The target is the polymerase beta nucleotidyltransferase domain-containing protein from Candidatus Collierbacteria.

Target sequence: MDARLLSKIKRIIDPIRPRGFKIFMFGSRVRGDNRRYSDIDLGIEGKDRLPIKNHLDLVSAFEDSDLPFKVDIVDFTTVTDKFKLKAKENIIEI

Starting nanobody, numbered sequentially along its chain: QVQLQESGGGLVQAGGSLRLSCAASGNVSSRDGYGWYRQAPGKEREFVAAIDYEDITEYADSVKGRFTISRDNAKNTVYLQMNSLKPEDTAVYYCASPSSIYWGQGTQVTVSS

Modelled complex:
């Protein structure tokens, strides 16, 4: 995993990090089987569903950034337990 | 793919009203939320209002009590009713969804005193 990429992601998230939510990278970039231009998959999980403003603010912050990758932000309270277990096999906390 | 198109902007006197529309097309999900942002000249884009798939709403403090977000799922359209408009509401307004944020042309709202 590119430490400079991880650092950039943290810098974008930290000013708008919603209280009470864990944020982590998952998917091919964490497993190491990604293509060079693969999307970045971020999971976010709290006790309750992510409020719509927080979700929009996070996605818009990445759209406004200089990162050259599409960033997908997935609220893990809305996915199946099977998806959650598989995705959490390999994560990097943000 | 979801595409969003804003409309309904215009010129209005202070104290007046406008209704903005955001038409969603493509692979629209019933579990999407939507929001409005705005950007005035020389300022950063700021959050205005949002509505989730259960119709839970959020508003910026500067517009609470004056603006109302709503949606019509049958038409895949989100609305922003703007009442008691002020000159400081002058901006380009943008519609967004977590699955489709792209800062296109937006719709211009100009409030004259």
């Amino acid at each position: 995993m590119d430490a400079r990429l991880l650092s950039k992601i943290k810098r974008i998230i930290d000013p708008i990090r919603p209280r009470g939510f864990k944020i982590f990278m998952f998917g091919s970039r964490v497993r190491g089987d990604n293509r060079r231009y693969s999307d970045i998959d971020l999971g976010i999980e709290g006790k309750d569903r992510l409020p719509i403003k927080n979700h929009l603010d996070l996605v818009s912050a990445f759209e406004d950034s200089d990162l050259p990758f599409k960033v997908d932000i997935v609220d893990f309270t809305t996915v199946t337990d099977k998806f959650k277990l598989k995705a959490k096999e390999n994560i990097i906390e943000i | 793919q979801v595409q969003l198109q804003e409309s309904g902007g215009g010129l209005v006197q202070a104290g007046g009203s406008l209704r903005l529309s955001c038409a969603a097309s493509g692979n629209v999900s019933s579990r999407d939320g939507y929001g409005w942002y705005r950007q005035a000249p020389g300022k950063e884009r700021e959050f205005v209002a949002a509505i989730d798939y259960e119709d839970i709403t959020e508003y910026a403090d500067s517009v609470k009590g004056r603006f109302t977000i709503s949606r019509d799922n049958a038409k895949n359209t989100v609305y922003l009713q703007m009442n008691s408009l002020k000159p400081e509401d002058t901006a380009v307004y943008y519609c967004a969804s977590p699955s489709s944020i792209y800062w296109g042309q937006g719709t211009q709202v100009t409030v004259s005193s």

Every structure here is modeled rather than measured, so read each effect on binding as a prediction.

What happens with A50L and Y53I together in the binder's CDR2?

Prediction: The mutant scores far below the starting design, which remains the parent. Originally, A50 rests against the target's I52, while Y53 lies along the target's R49 and hydrogen bonds to it. The model cannot place the mutant reliably, so its new contacts are unknown. Leucine may crowd I52, but either edit could be responsible.

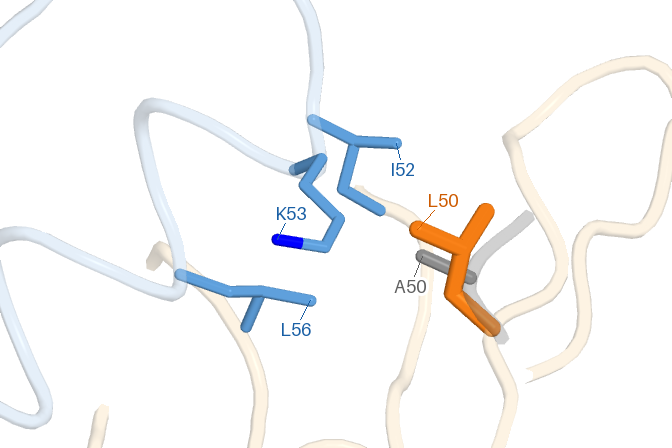
A50L is shown near target residues I52, K53 and L56, with the old side chain gray, the new one orange and the target's residues blue. In every panel, a dashed line is a polar contact in that particular model; the discussion ignores those that don't recur across predictions.

What does Y53Q do on its own?

Prediction: It scores about level with the parent and is not kept. Glutamine gives up the tyrosine's hydrogen bond and only grazes R49, in a target loop. That bond and the ring's packing therefore seem dispensable.

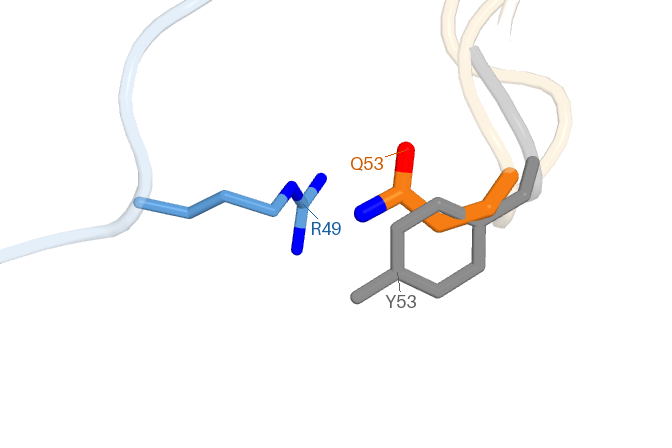
Y53Q is shown beside the target's R49.

How does G33W in CDR1 fare?

Prediction: Binding is predicted to be far worse, and the edit is dropped. The binder's G33 just brushes the target's I52, and with tryptophan no dependable complex emerges. Glycine may be what lets this part of the binder sit close to the target helix.

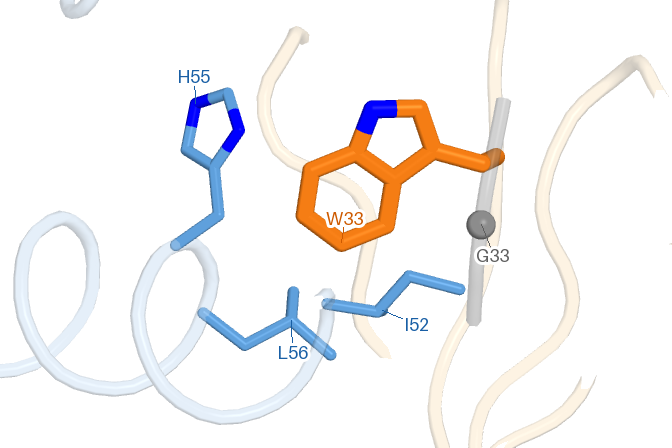
G33W appears with target residues I52, H55 and L56.

What is the effect of P98W in CDR3?

Prediction: This mutant is far inferior by the score, so proline stays. P98 nestles against I52, H55 and L56 on the target helix, whereas the tryptophan mutant has no trustworthy placement. A large double ring probably does not fit where the compact proline does.

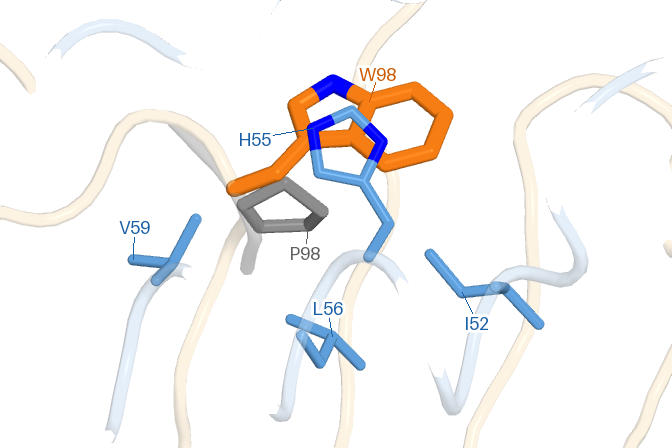
P98W appears with target residues I52, H55, L56 and V59.

What comes of pairing A50L with I51K in CDR2?

Prediction: The pair is predicted to diminish binding greatly and is discarded. In the parent, A50 leans on the target's I52 and I51 scarcely reaches it, but the mutant's position is uncertain. Both mutants carrying A50L fall far short, which casts suspicion on leucine without isolating it. Lysine could also disturb the fold, since position 51 usually faces a nanobody's core.

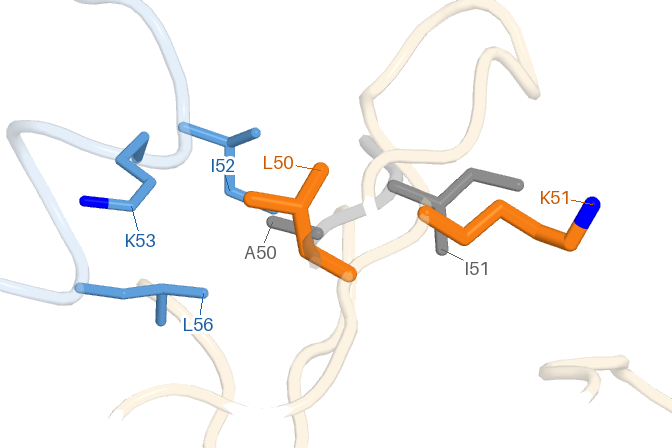
A50L and I51K are shown near target residues I52, K53 and L56.

What does E58G do in CDR2?

Prediction: The mutant is less likely to bind, by the model, and the parent stands. The binder's E58 lies against the target's K53 and hydrogen bonds to its backbone. Glycine keeps no lasting contact, so the loss plausibly reflects a missing anchor near the start of the helix.

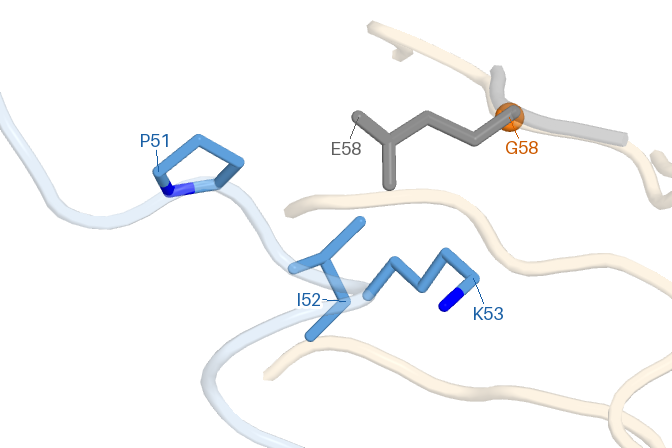
E58G is shown with target residues P51, I52 and K53.

How does P98T in CDR3 compare?

Prediction: It is predicted to bind better and becomes the parent. Threonine retains contact with the target's H55 and L56, though not I52. Elsewhere, the binder's R31 gains a hydrogen bond to the backbone of the target's T78, and Y53 settles against that same residue. Unlike tryptophan, threonine is compact, and removing proline's ring may let the binder seat itself a little differently.

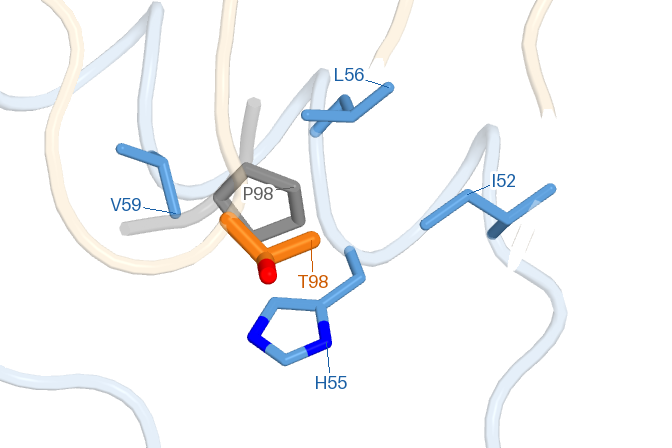
P98T appears with target residues I52, H55, L56 and V59.

What follows from Y53F in CDR2?

Prediction: Predicted binding is essentially unchanged, and tyrosine stays. Phenylalanine still lies against the target's R49 and T78 but lacks the hydroxyl that bonds to R49. As with Y53Q, that hydrogen bond appears to count for little.

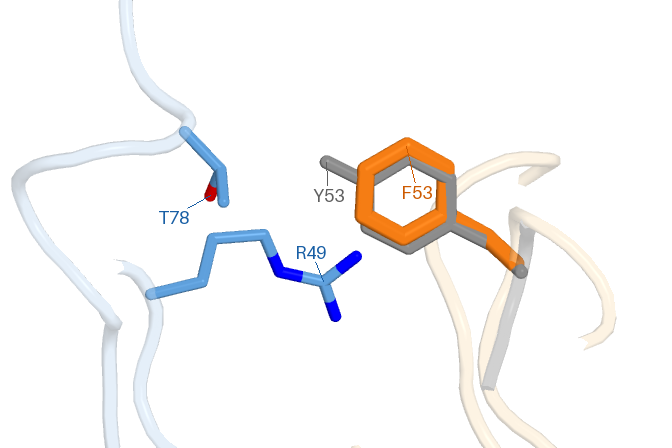
Y53F is shown with the target's R49 and T78.

What does I101H do in CDR3?

Prediction: The edit is predicted to boost binding and is carried forward. Isoleucine sits against V59, S60 and E63 on the target helix. Histidine instead meets the target's K70 and hydrogen bonds to D72 on a strand, while the backbones of binder residues 101 and 102 bond to the target's E63. A polar ring seems to suit this charged patch, extending the interface beyond the helix.

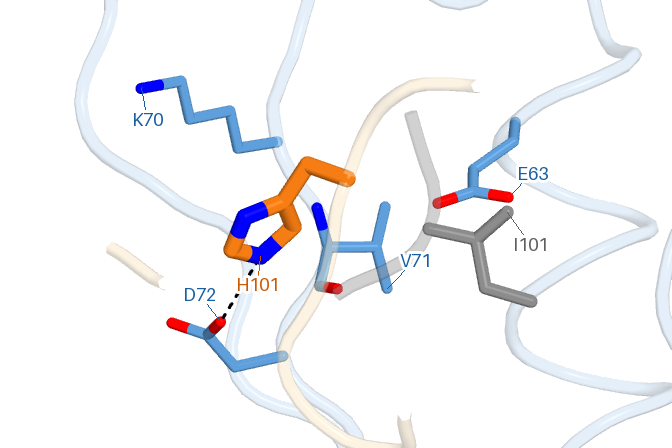
I101H is shown with target residues E63, K70, V71 and D72, with the old binder laid onto the new pose.

What about E58Y in CDR2 together with H101R in CDR3?

Prediction: The mutant scores far below the parent and is set aside. Y58 keeps the glutamate's contact with the target's I52 and K53 and adds P51, but loses the hydrogen bond to K53's backbone. R101 forms a salt bridge with the target's D72, yet brings positive charge close to K70 and lacks histidine's backbone bond to E63. Repulsion and lost hydrogen bonds are plausible causes, though the two edits cannot be separated.

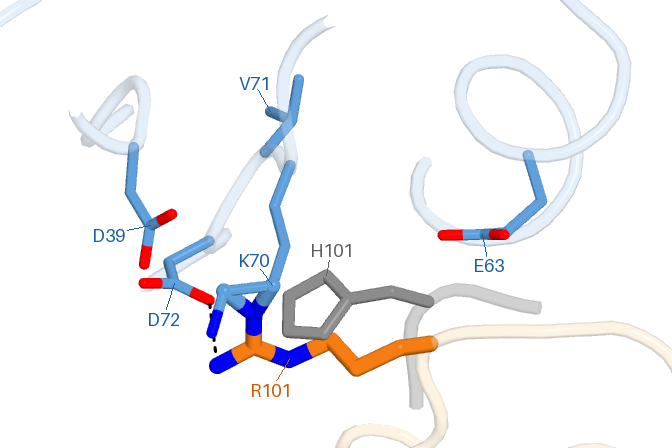
H101R appears with target residues D39, E63, K70, V71 and D72.

How does G33N in CDR1 turn out?

Prediction: By the model, this mutant is much less likely to bind, so glycine remains. G33 only skims the target's I52 and L56. Asparagine presses against I52, while the binder's E54 loses its packing against the target's R49, and E58 its packing against I52. Taken with G33W, this suggests that even a modest side chain disturbs the neighboring contacts.

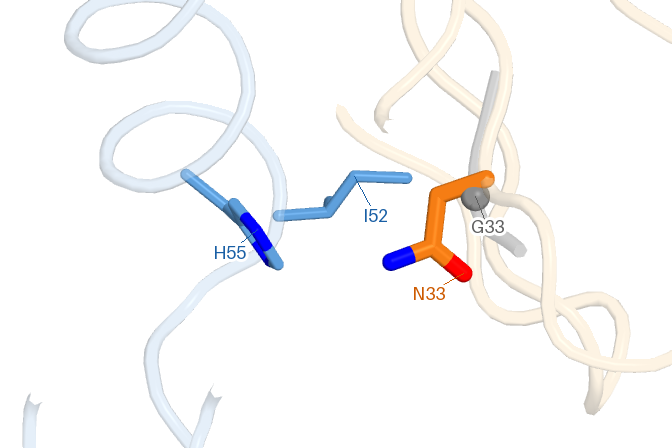
G33N is shown with the target's I52 and H55.

What do R31K in CDR1 and A96L in CDR3 do together?

Prediction: The mutant is superior by the score, and both edits enter the parent. K31, like the arginine in its parent, makes only glancing contact with the target's T78. A96 hardly reaches the target's L56, whereas L96 fits against L56, V59 and S60, and the binder's Y37 gains contact with S60. Leucine covering this largely nonpolar stretch of helix is the likelier explanation, but neither edit is tested alone.

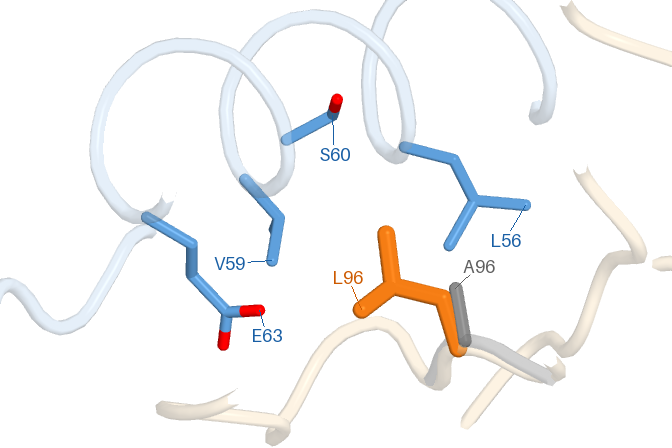
A96L appears with target residues L56, V59, S60 and E63.

What results from G33Y in CDR1 with D52R in CDR2?

Prediction: The pair is predicted to bind far worse and is not adopted. Where glycine makes little contact, Y33 hydrogen bonds to the target's R49 and lies against I52 and H55. R52 replaces the aspartate's salt bridge to R49 with two positive charges side by side. The binder's I56 and W103 gain contacts, but Y53, E58 and L96 each lose one. Charge repulsion and crowding at position 33 could both contribute.

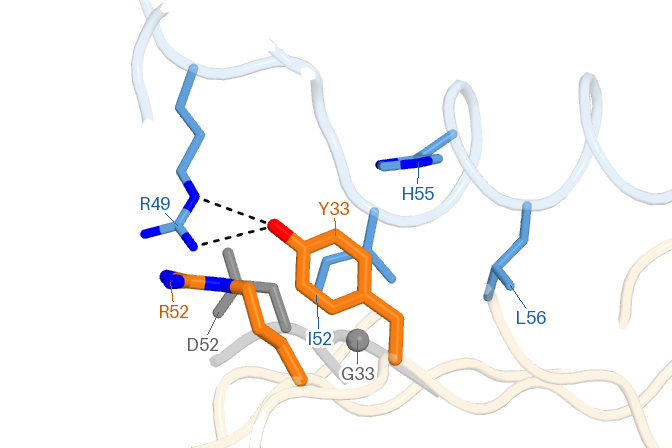
D52R and G33Y are shown with target residues R49, I52, H55 and L56.

What is the effect of G35F at the end of CDR1?

Prediction: It is far inferior to the parent by the score and is dropped. The binder's G35 lightly touches the target's L56, and the model finds no convincing arrangement with phenylalanine. The ring probably takes up space that L56 needs.

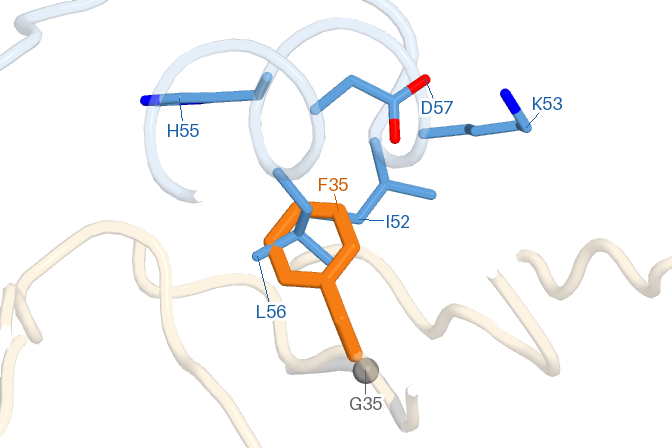
G35F is shown with target residues I52, K53, H55, L56 and D57, with the mutant laid onto the earlier design's pose.

How does Y102T in CDR3 fare?

Prediction: The mutant scores about the same, leaving the parent as it is. Both tyrosine and threonine hydrogen bond to the target's E63 through their backbone, which may explain why the side chain matters so little.

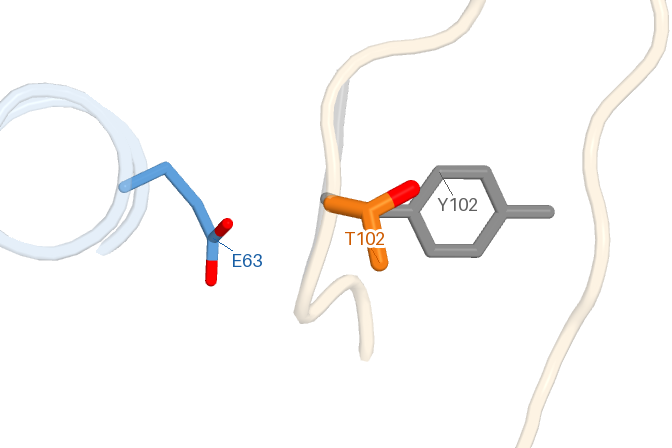
Y102T is shown beside the target's E63.

What does Y34M do in CDR1?

Prediction: The model rates it on a par with the parent, and it is not kept. Methionine, like tyrosine, is only marginally in contact with the target's I52 and L56, so the edit has little at the interface to alter.

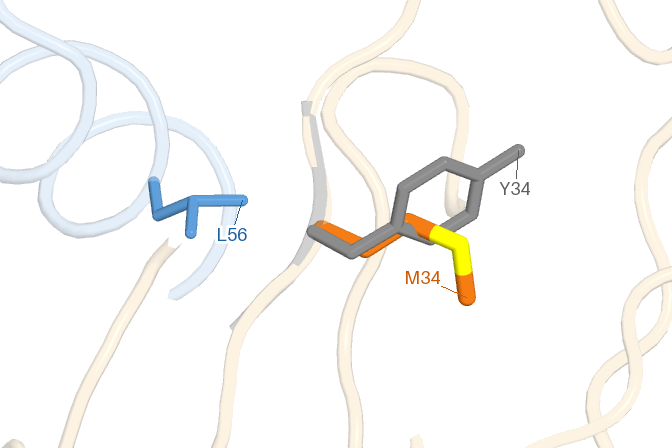
Y34M is shown near the target's L56.

What happens with Y102G in CDR3?

Prediction: Modeled binding holds about steady, and tyrosine is retained. Glycine preserves the backbone bond to the target's E63, again suggesting that the side chain is optional. The binder's neighboring H101 loses its own backbone bond to E63 but gains packing against the target's D72.

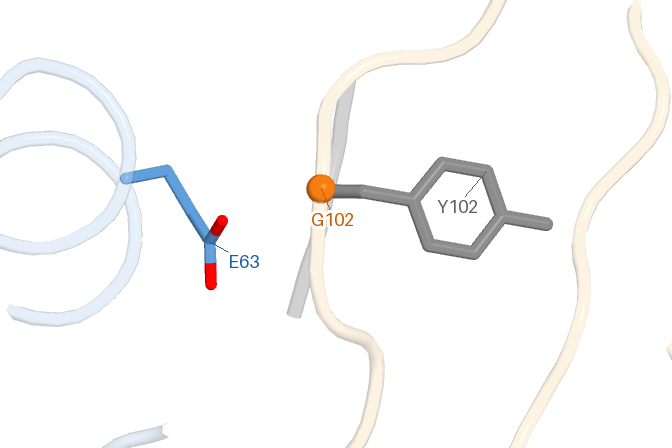
Y102G is shown beside the target's E63.

The best design overall carries R31K, A96L, P98T and I101H. It is predicted to bind far better than the starting nanobody, and its interface is modeled with confidence.

Final sequence: QVQLQESGGGLVQAGGSLRLSCAASGNVSSKDGYGWYRQAPGKEREFVAAIDYEDITEYADSVKGRFTISRDNAKNTVYLQMNSLKPEDTAVYYCLSTSSHYWGQGTQVTVSS

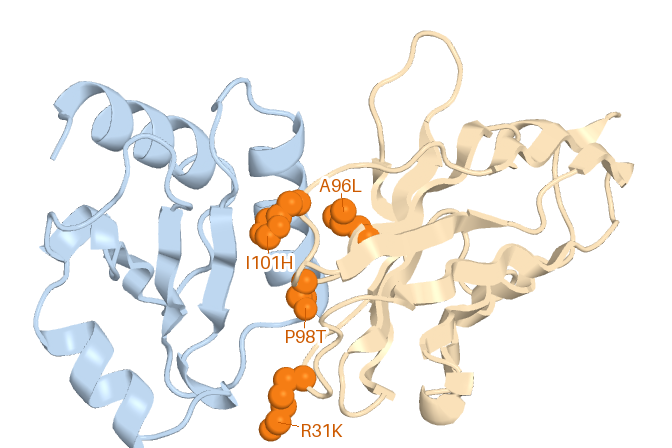
The whole final complex is shown with the target pale blue, the binder pale orange and the side chains that differ from the start as orange spheres.

What does this target want from a binder?

The predictions favor a close fit along the target helix from I52 to D64, with polar contacts at either end. On the binder, that means compact threonine at 98 against the target's H55 and L56, and probably leucine at 96 over L56, V59 and S60. Histidine suits 101, where it reaches the target's K70 and D72. Glutamate at 58 holds the backbone of the target's K53, and aspartate at 52 pairs with R49.

The binder's framework also contributes, although no edit tests it. Y37 meets the target's L56, D57 and S60, F47 lies against K53, R45 and W103 bond to D64, and Q1 bonds to K70.

Binder positions 34, 53 and 102 tolerate the single edits tried, with no predicted gain. The predictions favor keeping glycine at 33 and 35 and avoiding both a bulky ring at 98 and glycine at 58. Leucine at 50 and positive charges facing the target's R49 or K70 also look unfavorable, though that evidence comes only from paired edits.